# Fitting an antibody to a bacterial antitoxin

A lone tryptophan sits on a beta strand of our target, a bacterial HicB-like antitoxin domain-containing protein. It belongs to a site that combines strands with a neighbouring helical surface, and our binder is an antibody Fv that spans both.

The target sequence: MTRTLTAAVHQEEDWYVARCLELDVASQGQSLEEALTNLREAVELYLEQTSQPEIEATPFVTSFQVASAA

The starting antibody: VH: QVQLVQSGAEVKKPGSSVKVSCKASGYTFTNYLIHWVRQAPGQGLEWIGVIVPRRGETAYNQKFKGRATITADKSTSTAYMELSSLRSEDTAVYYCARTIYYYTPESSYFDVWGQGTLVTVSS VL: QIQLTQSPSSLSASVGDRVTITCSASSSVKALYWYQQKPGKAPKAWIYKGGTVESGVPSRFSGSGSGTDYTLTISSLQPEDFATYYCQQLEILSSTFGGGTKVEIK

Predicted complex (target, then binder):
């Protein structure tokens, strides 16, 4: 059985950092694709090791515009 | 039993290099990261860097970039830290420590430490 | 790089005293850990803000805080608690330690 989870990825210096939004789990990689692959492995290991994980509801993710002086 | 066993004490001259080993046993080596930390006599803890043995990825404290090299050998479950261009202020006890591969606020602490390796740099 | 400032750098206290150690970060951190170190030994993971990291940590130890300001509290100091305590922040592939707080017998 597969479950779909949501990732947010940002770049820090030479790394892409991927964080799962439904679980407080993160991983990293040298590319977006690597960071997501590594996050999947990290979440799978976490779920193996955690008997009662607290998985939040799947978020809706979108963008919006703001006025900015900077 | 989970343990990290480090190589023995070393005495080095300024300008030389040292390579400290950290052999892991009792757990799946590639499920954890290996960090390196040092402590000069009478001083606090200073983080040097980390390796992700699963992939060979490394990251370093900027203070040590260019001098420190962290590696791992998955076949022997051993991590290494090499520090070059040694100076007297590099005299310290060097520790390895592990943290779980997945990063969470509840689990991402250094749960197992090596016994420490004293490196003395004297002219 | 995040800086951690521990306060005080040392303190003298008596058995039974309530002791509070603080750790301030230069910017907000998601998690902060405390380590106990006795002379000649490697540090031991001790406290995170939500509880203890191992079952062997006495219940008199507690951690609290969020964002930039964190505390370690010992509700009733015991003889075995005389040690140096370090705070640590750990992000993905990055870590720093505070300067340490030495707790000595008065």
């Amino acid at each position: 059985m597969t479950r779909t989870l949501t990732a947010a990825v940002h770049q820090e210096e030479d790394w892409y950092v991927a964080r799962c939004l439904e679980l407080d789990v993160a991983s990293q990689g040298q590319s977006l694709e690597e960071a997501l692959t590594n996050l999947r492995e990290a979440v799978e290991l976490y779920l193996e090791q955690t008997s009662q994980p607290e998985i939040e509801a799947t978020p809706f993710v979108t963008s919006f515009q703001v006025a900015s002086a900077a | 039993q989970v343990q990290l066993v480090q190589s023995g004490a070393e005495v080095k001259k300024p300008g030389s290099s040292v390579k400290v080993s950290c052999k892991a046993s009792g757990y799946t080596f590639t499920n954890y990261l290996i960090h390196w930390v040092r402590q000069a006599p009478g001083q606090g803890l200073e983080w040097i860097g980390v390796i992700v043995p699963r992939r060979g990825e490394t990251a370093y404290n900027q203070k040590f970039k260019g001098r420190a090299t962290i590696t791992a050998d998955k076949s022997t479950s051993t991590a290494y830290m090499e520090l070059s261009s040694l100076r007297s202020e590099d005299t310290a006890v060097y520790y390895c420590a592990r943290t779980i591969y997945y990063y969470t606020p509840e689990s991402s602490y250094f749960d197992v430490w090596g016994q420490g390796t004293l490196v003395t740099v004297s002219s | 790089q995040i800086q951690l400032t521990q306060s005080p750098s040392s303190l003298s206290a008596s058995v039974g005293d309530r002791v509070t150690i603080t750790c301030s970060a230069s910017s907000s951190v998601k998690a902060l850990y405390w380590y106990q170190q006795k002379p000649g030994k490697a540090p031991k993971a001790w406290i995170y803000k939500g509880g203890t990291v191992e079952s062997g940590v006495p219940s008199r130890f507690s951690g609290s805080g969020s964002g930039t300001d964190y505390t370690l509290t010992i509700s009733s100091l015991q003889p075995e608690d005389f040690a140096t305590y370090y705070c640590q922040q750990l992000e993905i592939l990055s870590s720093t330690f505070g300067g340490g707080t030495k707790v000595e017998i008065k």

Every structure and binding effect here is computed rather than measured. Antibody residues carry H: for the heavy chain or L: for the light chain, numbered sequentially along each, while target residues have no prefix. Each round makes swaps in the best design so far, the template.

At the start, the CDR-H3 loop lies against the helix at E41, A42, L45 and Y46, while H:Y103 makes a backbone-to-backbone hydrogen bond with strand residue A26. CDR-H2 offers arginines to E41, and the light chain covers the strands.

## Round 1: H:55 and L:93

Is binding enhanced by R to N at position H:55 with L to Y at position L:93? No, predicted binding is essentially unaltered, and the template stays.

In CDR-H2, H:R55 hydrogen-bonds to N38 and forms a salt bridge with E41, whereas the shorter, neutral asparagine only grazes N38. In CDR-L3, tyrosine rests on W15 and Q28 just as leucine does. Either the arginine's bonds matter little or the tyrosine offsets their loss.

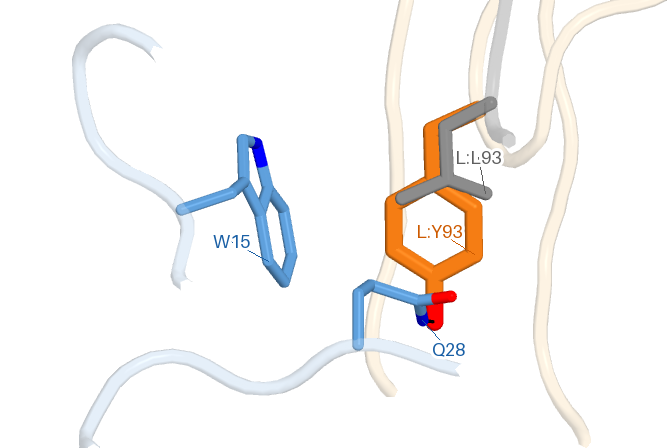
L to Y at position L:93 beside W15 and Q28, with the old side chain gray, the new one orange and target residues blue. Here and below, any dashes link polar atoms that lie close in one sampled model; only those that persist from model to model count as bonds in the text.

## Round 2: H:57, H:101 and L:92

How do E to R at position H:57, Y to F at position H:101 and I to F at position L:92 alter recognition? Predicted recognition worsens, so all are dropped.

In the template, H:E57 touches W15 near the similarly charged E34, H:Y101 lies on E41 and A42, and L:I92 covers V17, A26, S27 and Q28. The variant has no reliable placement on the target, so contacts cannot show which swap hurts.

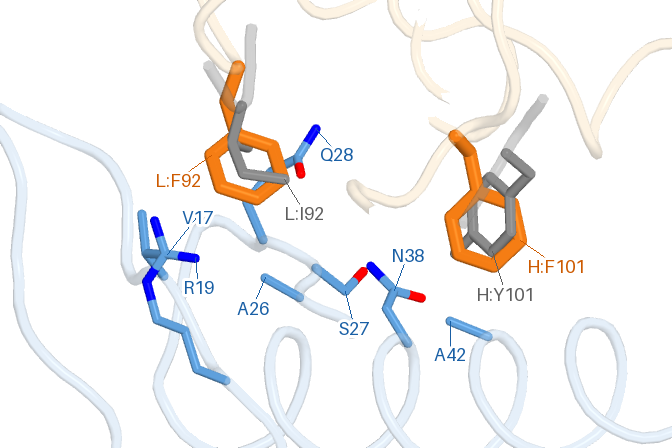
I to F at position L:92 and Y to F at position H:101, with V17, A26, Q28, N38 and A42.

## Round 3: H:55 and L:92

Do R to P at position H:55 and I to V at position L:92 give better affinity than the template's? No, computed affinity is poorer, and neither stays.

Proline cannot reproduce the arginine's bonds to N38 and E41, and valine offers the strands one less carbon. Proline might also distort CDR-H2, but the modelled complex is too uncertain to tell.

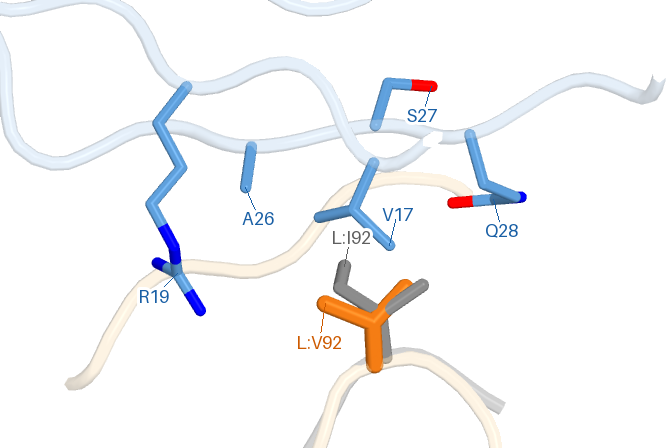
I to V at position L:92, near V17, A26, S27 and Q28.

## Round 4: H:58, H:104 and H:105

Is binding enhanced by T to A at position H:58, T to H at position H:104 and P to K at position H:105? Yes, predicted binding is enhanced, and all three enter the template.

H:58 gives up a glancing touch on W15. In CDR-H3, histidine keeps the threonine's contact with Y46 but loses V25, and lysine only brushes D24, where proline rests. These contacts do not explain the gain. A ring against Y46 or a positive charge near D24 could help, though no swap is tested alone.

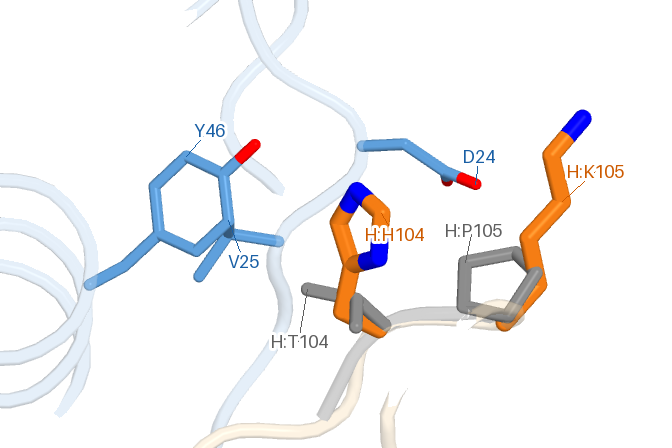
T to H at position H:104 and P to K at position H:105, with D24, V25 and Y46.

## Round 5: H:102 and L:92

What do Y to W at position H:102 and I to F at position L:92 do to recognition? Modelled recognition worsens, leaving the template unchanged.

Tryptophan retains the tyrosine's seat on A42, L45 and Y46 and reaches Q49. Phenylalanine keeps V17 and A26 but loses Q28. Nearby, H:Y101 gains a hydrogen bond to E41, while H:N31 and H:I100 come off L45. The bigger rings may be crowding their neighbours away.

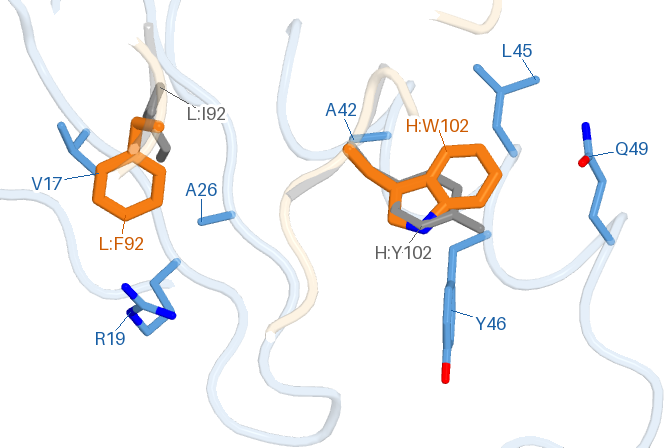
Y to W at position H:102 and I to F at position L:92, with V17, A26, L45, Y46 and Q49.

## Round 6: H:31 and L:92

Does affinity rise with N to P at position H:31 and I to L at position L:92? No, predicted affinity is far poorer, and both are discarded.

H:N31 in CDR-H1 normally leans on L45, and L:I92 on V17, A26 and Q28. Proline restricts the backbone and leucine moves the side chain's branch point. Either could spoil the fit, but no dependable bound structure emerges to separate them.

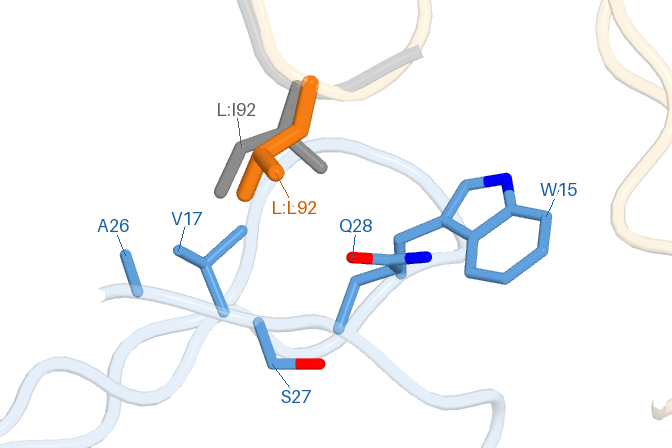
I to L at position L:92, near W15, V17, A26 and Q28.

## Round 7: H:57 and H:100

Do E to D at position H:57 and I to L at position H:100 enhance binding? No, computed binding is diminished, so the template stands.

Aspartate settles against W15 but still puts a negative charge near E34. Leucine loses the isoleucine's hydrophobic contact with L45 and merely skims Q49. H:R55 also trades its bonds to N38 and E41 for one to the Q28 backbone. Even conservative swaps can rearrange their surroundings.

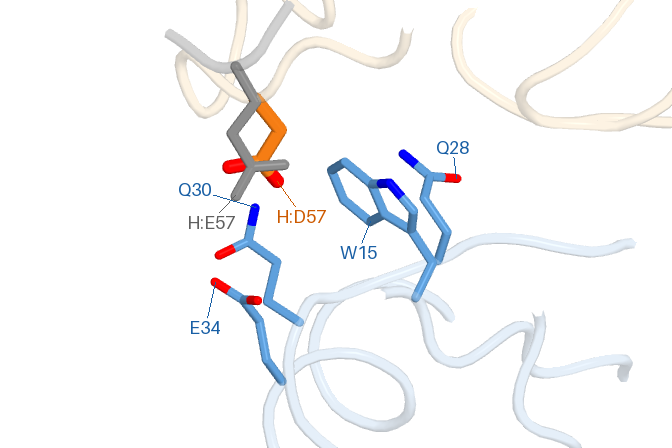
E to D at position H:57, with W15, Q28, Q30 and E34.

## Round 8: H:104 and L:92

How does recognition respond to H to T at position H:104 with I to V at position L:92? It is predicted to worsen, and the pair is set aside.

Threonine still meets Y46, and valine exchanges A26 for S27 while keeping V17 and Q28. Elsewhere, H:A59 reaches W15, H:Y101 hydrogen-bonds to N38 and H:Y102 to Q49, so the contacts do not account for the decline. Losing the histidine ring is one possible cause.

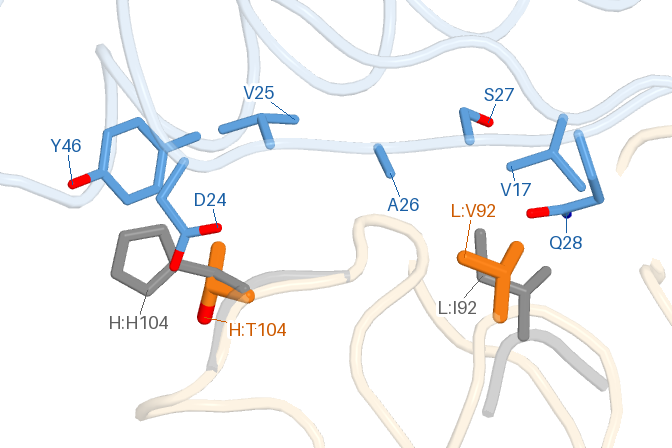
I to V at position L:92 and H to T at position H:104, with V17, A26, S27, Q28 and Y46.

## Round 9: H:100

Does I to P at position H:100 give better affinity than the template's? Yes, predicted affinity is better, and the proline is carried forward.

Isoleucine touches L45, whereas proline makes no lasting target contact. Its neighbours gain hydrogen bonds, however: H:Y102 to Q49, and H:H104 to the L23 backbone. Meanwhile, H:R55 loses its bonds to N38 and E41. Proline's constrained backbone may hold CDR-H3 in a shape that suits the site, a restraint that neither isoleucine nor leucine imposes.

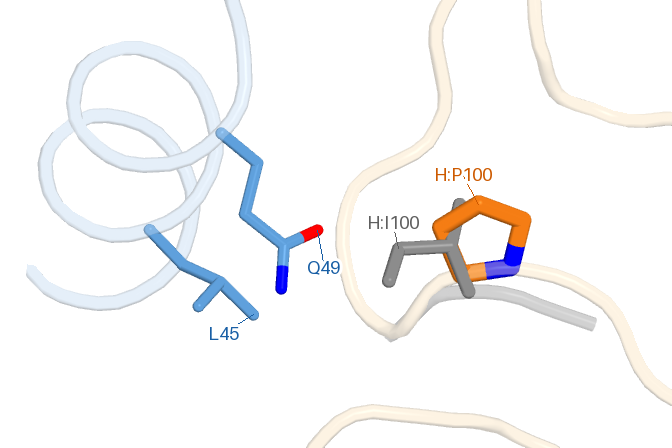
I to P at position H:100, with L45 and Q49.

## Round 10: H:54 and H:101

Is binding enhanced by R to Y at position H:54 with Y to L at position H:101? No, predicted binding is greatly diminished, and neither is kept.

In this template, H:R54 only grazes E41 and L45, while H:Y101 hydrogen-bonds to E41 and lies across E41, A42 and L45. The swaps remove a positive charge near E41 and a broad ring on the helix. Either loss could matter, and the variant cannot be placed with confidence.

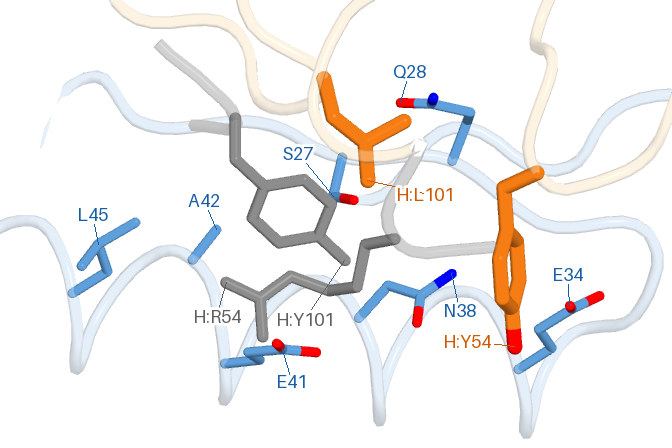
Y to L at position H:101 and R to Y at position H:54, with N38, E41, A42 and L45.

## Round 11: H:31

How does N to L at position H:31 alter recognition? Computed recognition worsens sharply, so asparagine stays.

Both side chains rest on L45, and no other contact changes, leaving the drop unexplained. Leucine against leucine sounds attractive, but this spot may need asparagine's smaller size, polarity or backbone preferences, which would also fit round 6.

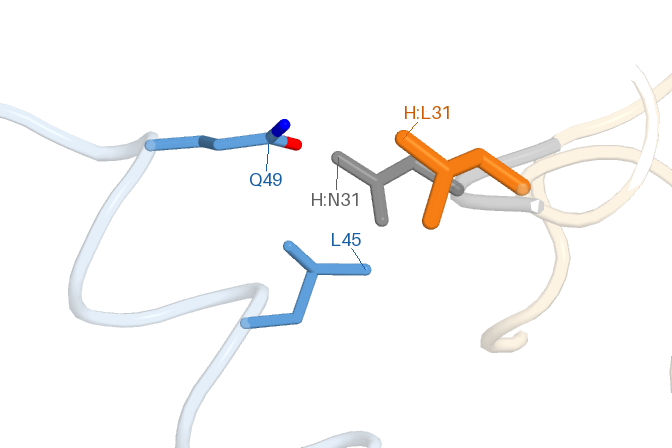
N to L at position H:31, with L45 and Q49.

## Round 12: H:57

Does E to T at position H:57 improve on the template's affinity? No, predicted affinity is about equal, and glutamate remains.

Threonine keeps the W15 contact and removes the like charge near E34, while H:R55 slips off N38. The repulsion may be mild, or its relief may be cancelled by that lost contact.

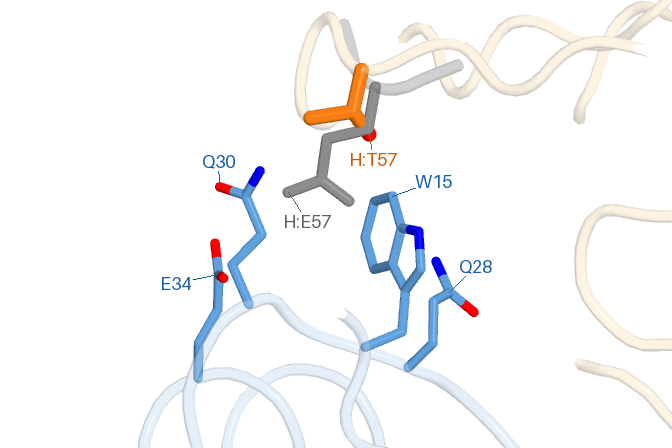
E to T at position H:57, with W15, Q28, Q30 and E34.

## Round 13: H:57 and H:101

Do E to G at position H:57 and Y to H at position H:101 enhance binding? No, modelled binding is greatly diminished, and both are dropped.

Glycine scarcely reaches W15 and Q30. Histidine sits on N38 and A42, giving up the tyrosine's hold on E41 and L45, and H:H104 loses its bond to L23. H:V52 gains Q28 and H:R55 regains its bonds to N38 and E41, apparently without compensating. The missing tyrosine is a plausible cause, though glycine may also loosen CDR-H2.

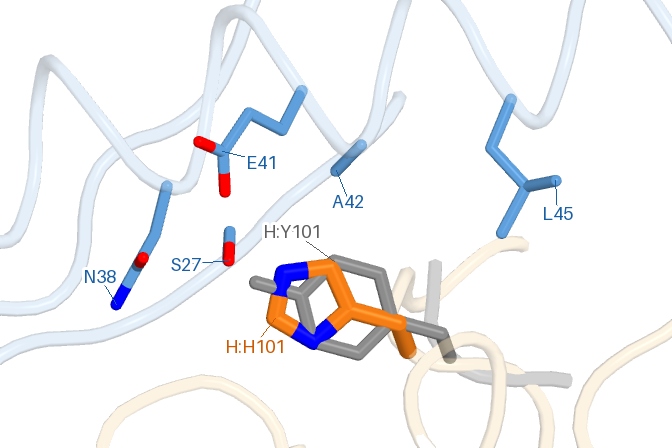
Y to H at position H:101, with N38, E41, A42 and L45.

## Round 14: H:55 and L:92

How do R to S at position H:55 and I to V at position L:92 change recognition? Predicted recognition improves, and both join the template.

Serine leaves the arginine's contact with N38 behind, and valine keeps V17 and Q28 while releasing A26 and S27. Those losses offer no clear reason for a gain. The same valine appears in the setbacks of rounds 3 and 8, so its partners or the surrounding template probably make the difference.

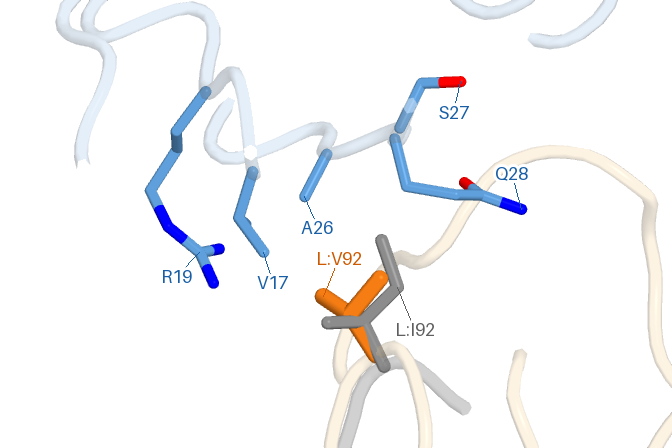
I to V at position L:92, with V17, R19, A26, S27 and Q28.

## Round 15: H:101

Does Y to G at position H:101 give better affinity than the template's? No, expected affinity is far poorer, and tyrosine stays.

The ring covers E41, A42 and L45, whereas glycine hardly meets A42 and L45. H:H104 also loses its bond to the L23 backbone. This solitary swap suggests that the tyrosine both covers the helix and steadies the loop, consistent with rounds 2, 10 and 13.

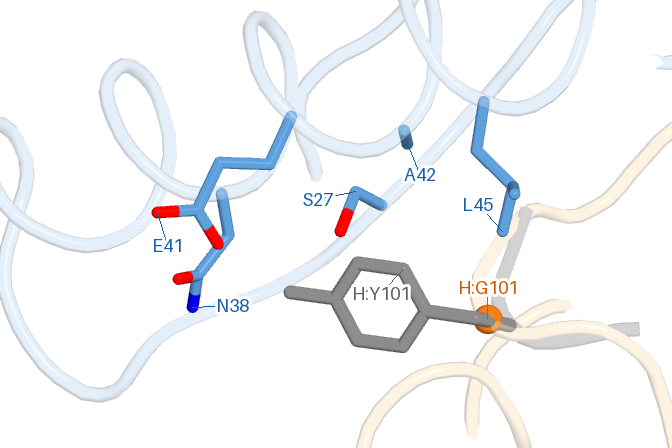
Y to G at position H:101, with N38, E41, A42 and L45.

## What this target wants

The best design is the round 14 template, predicted to bind far better than the start. It carries H:S55, H:A58, H:P100, H:H104, H:K105 and L:V92.

Its sequence: VH: QVQLVQSGAEVKKPGSSVKVSCKASGYTFTNYLIHWVRQAPGQGLEWIGVIVPRSGEAAYNQKFKGRATITADKSTSTAYMELSSLRSEDTAVYYCARTPYYYHKESSYFDVWGQGTLVTVSS VL: QIQLTQSPSSLSASVGDRVTITCSASSSVKALYWYQQKPGKAPKAWIYKGGTVESGVPSRFSGSGSGTDYTLTISSLQPEDFATYYCQQLEVLSSTFGGGTKVEIK

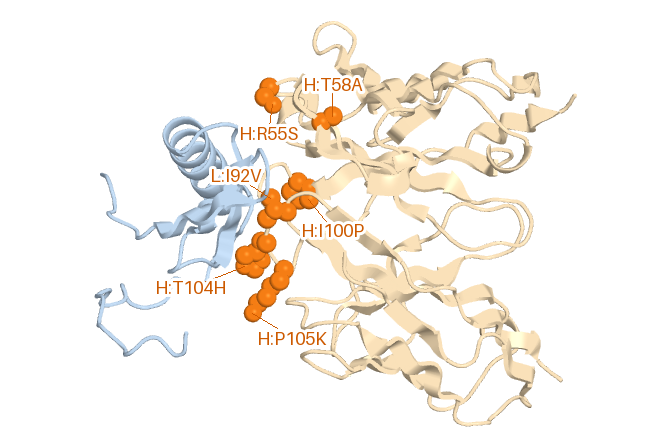
The final complex, with the target pale blue, the binder pale orange and side chains that differ from the start as orange spheres.

The predictions favor an aromatic CDR-H3. H:Y101 covers E41, A42 and L45, while H:Y102 lies on A42, L45 and Y46 and hydrogen-bonds to Q49. H:Y103, never varied, pairs with the A26 backbone, and H:H104 bonds to Y46 and the L23 backbone. Proline at H:100 helps, probably by shaping this loop.

On the strands, the favored design places compact aliphatic side chains: L:V92 on V17 and Q28, and L:L93 on W15 and Q28. Salt bridges join H:R54 to E41, L:K30 to D24 and framework residue H:K65 to E13, though none is tested alone. H:55 can do without arginine, and H:57 accepts threonine.

The predictions argue against replacing H:Y101 or putting leucine at H:31. More tentatively, since these swaps come in combination, they disfavor proline at H:31, tryptophan at H:102, and phenylalanine or leucine at L:92. They appear to reward a well-seated loop more than added bulk or extra contacts.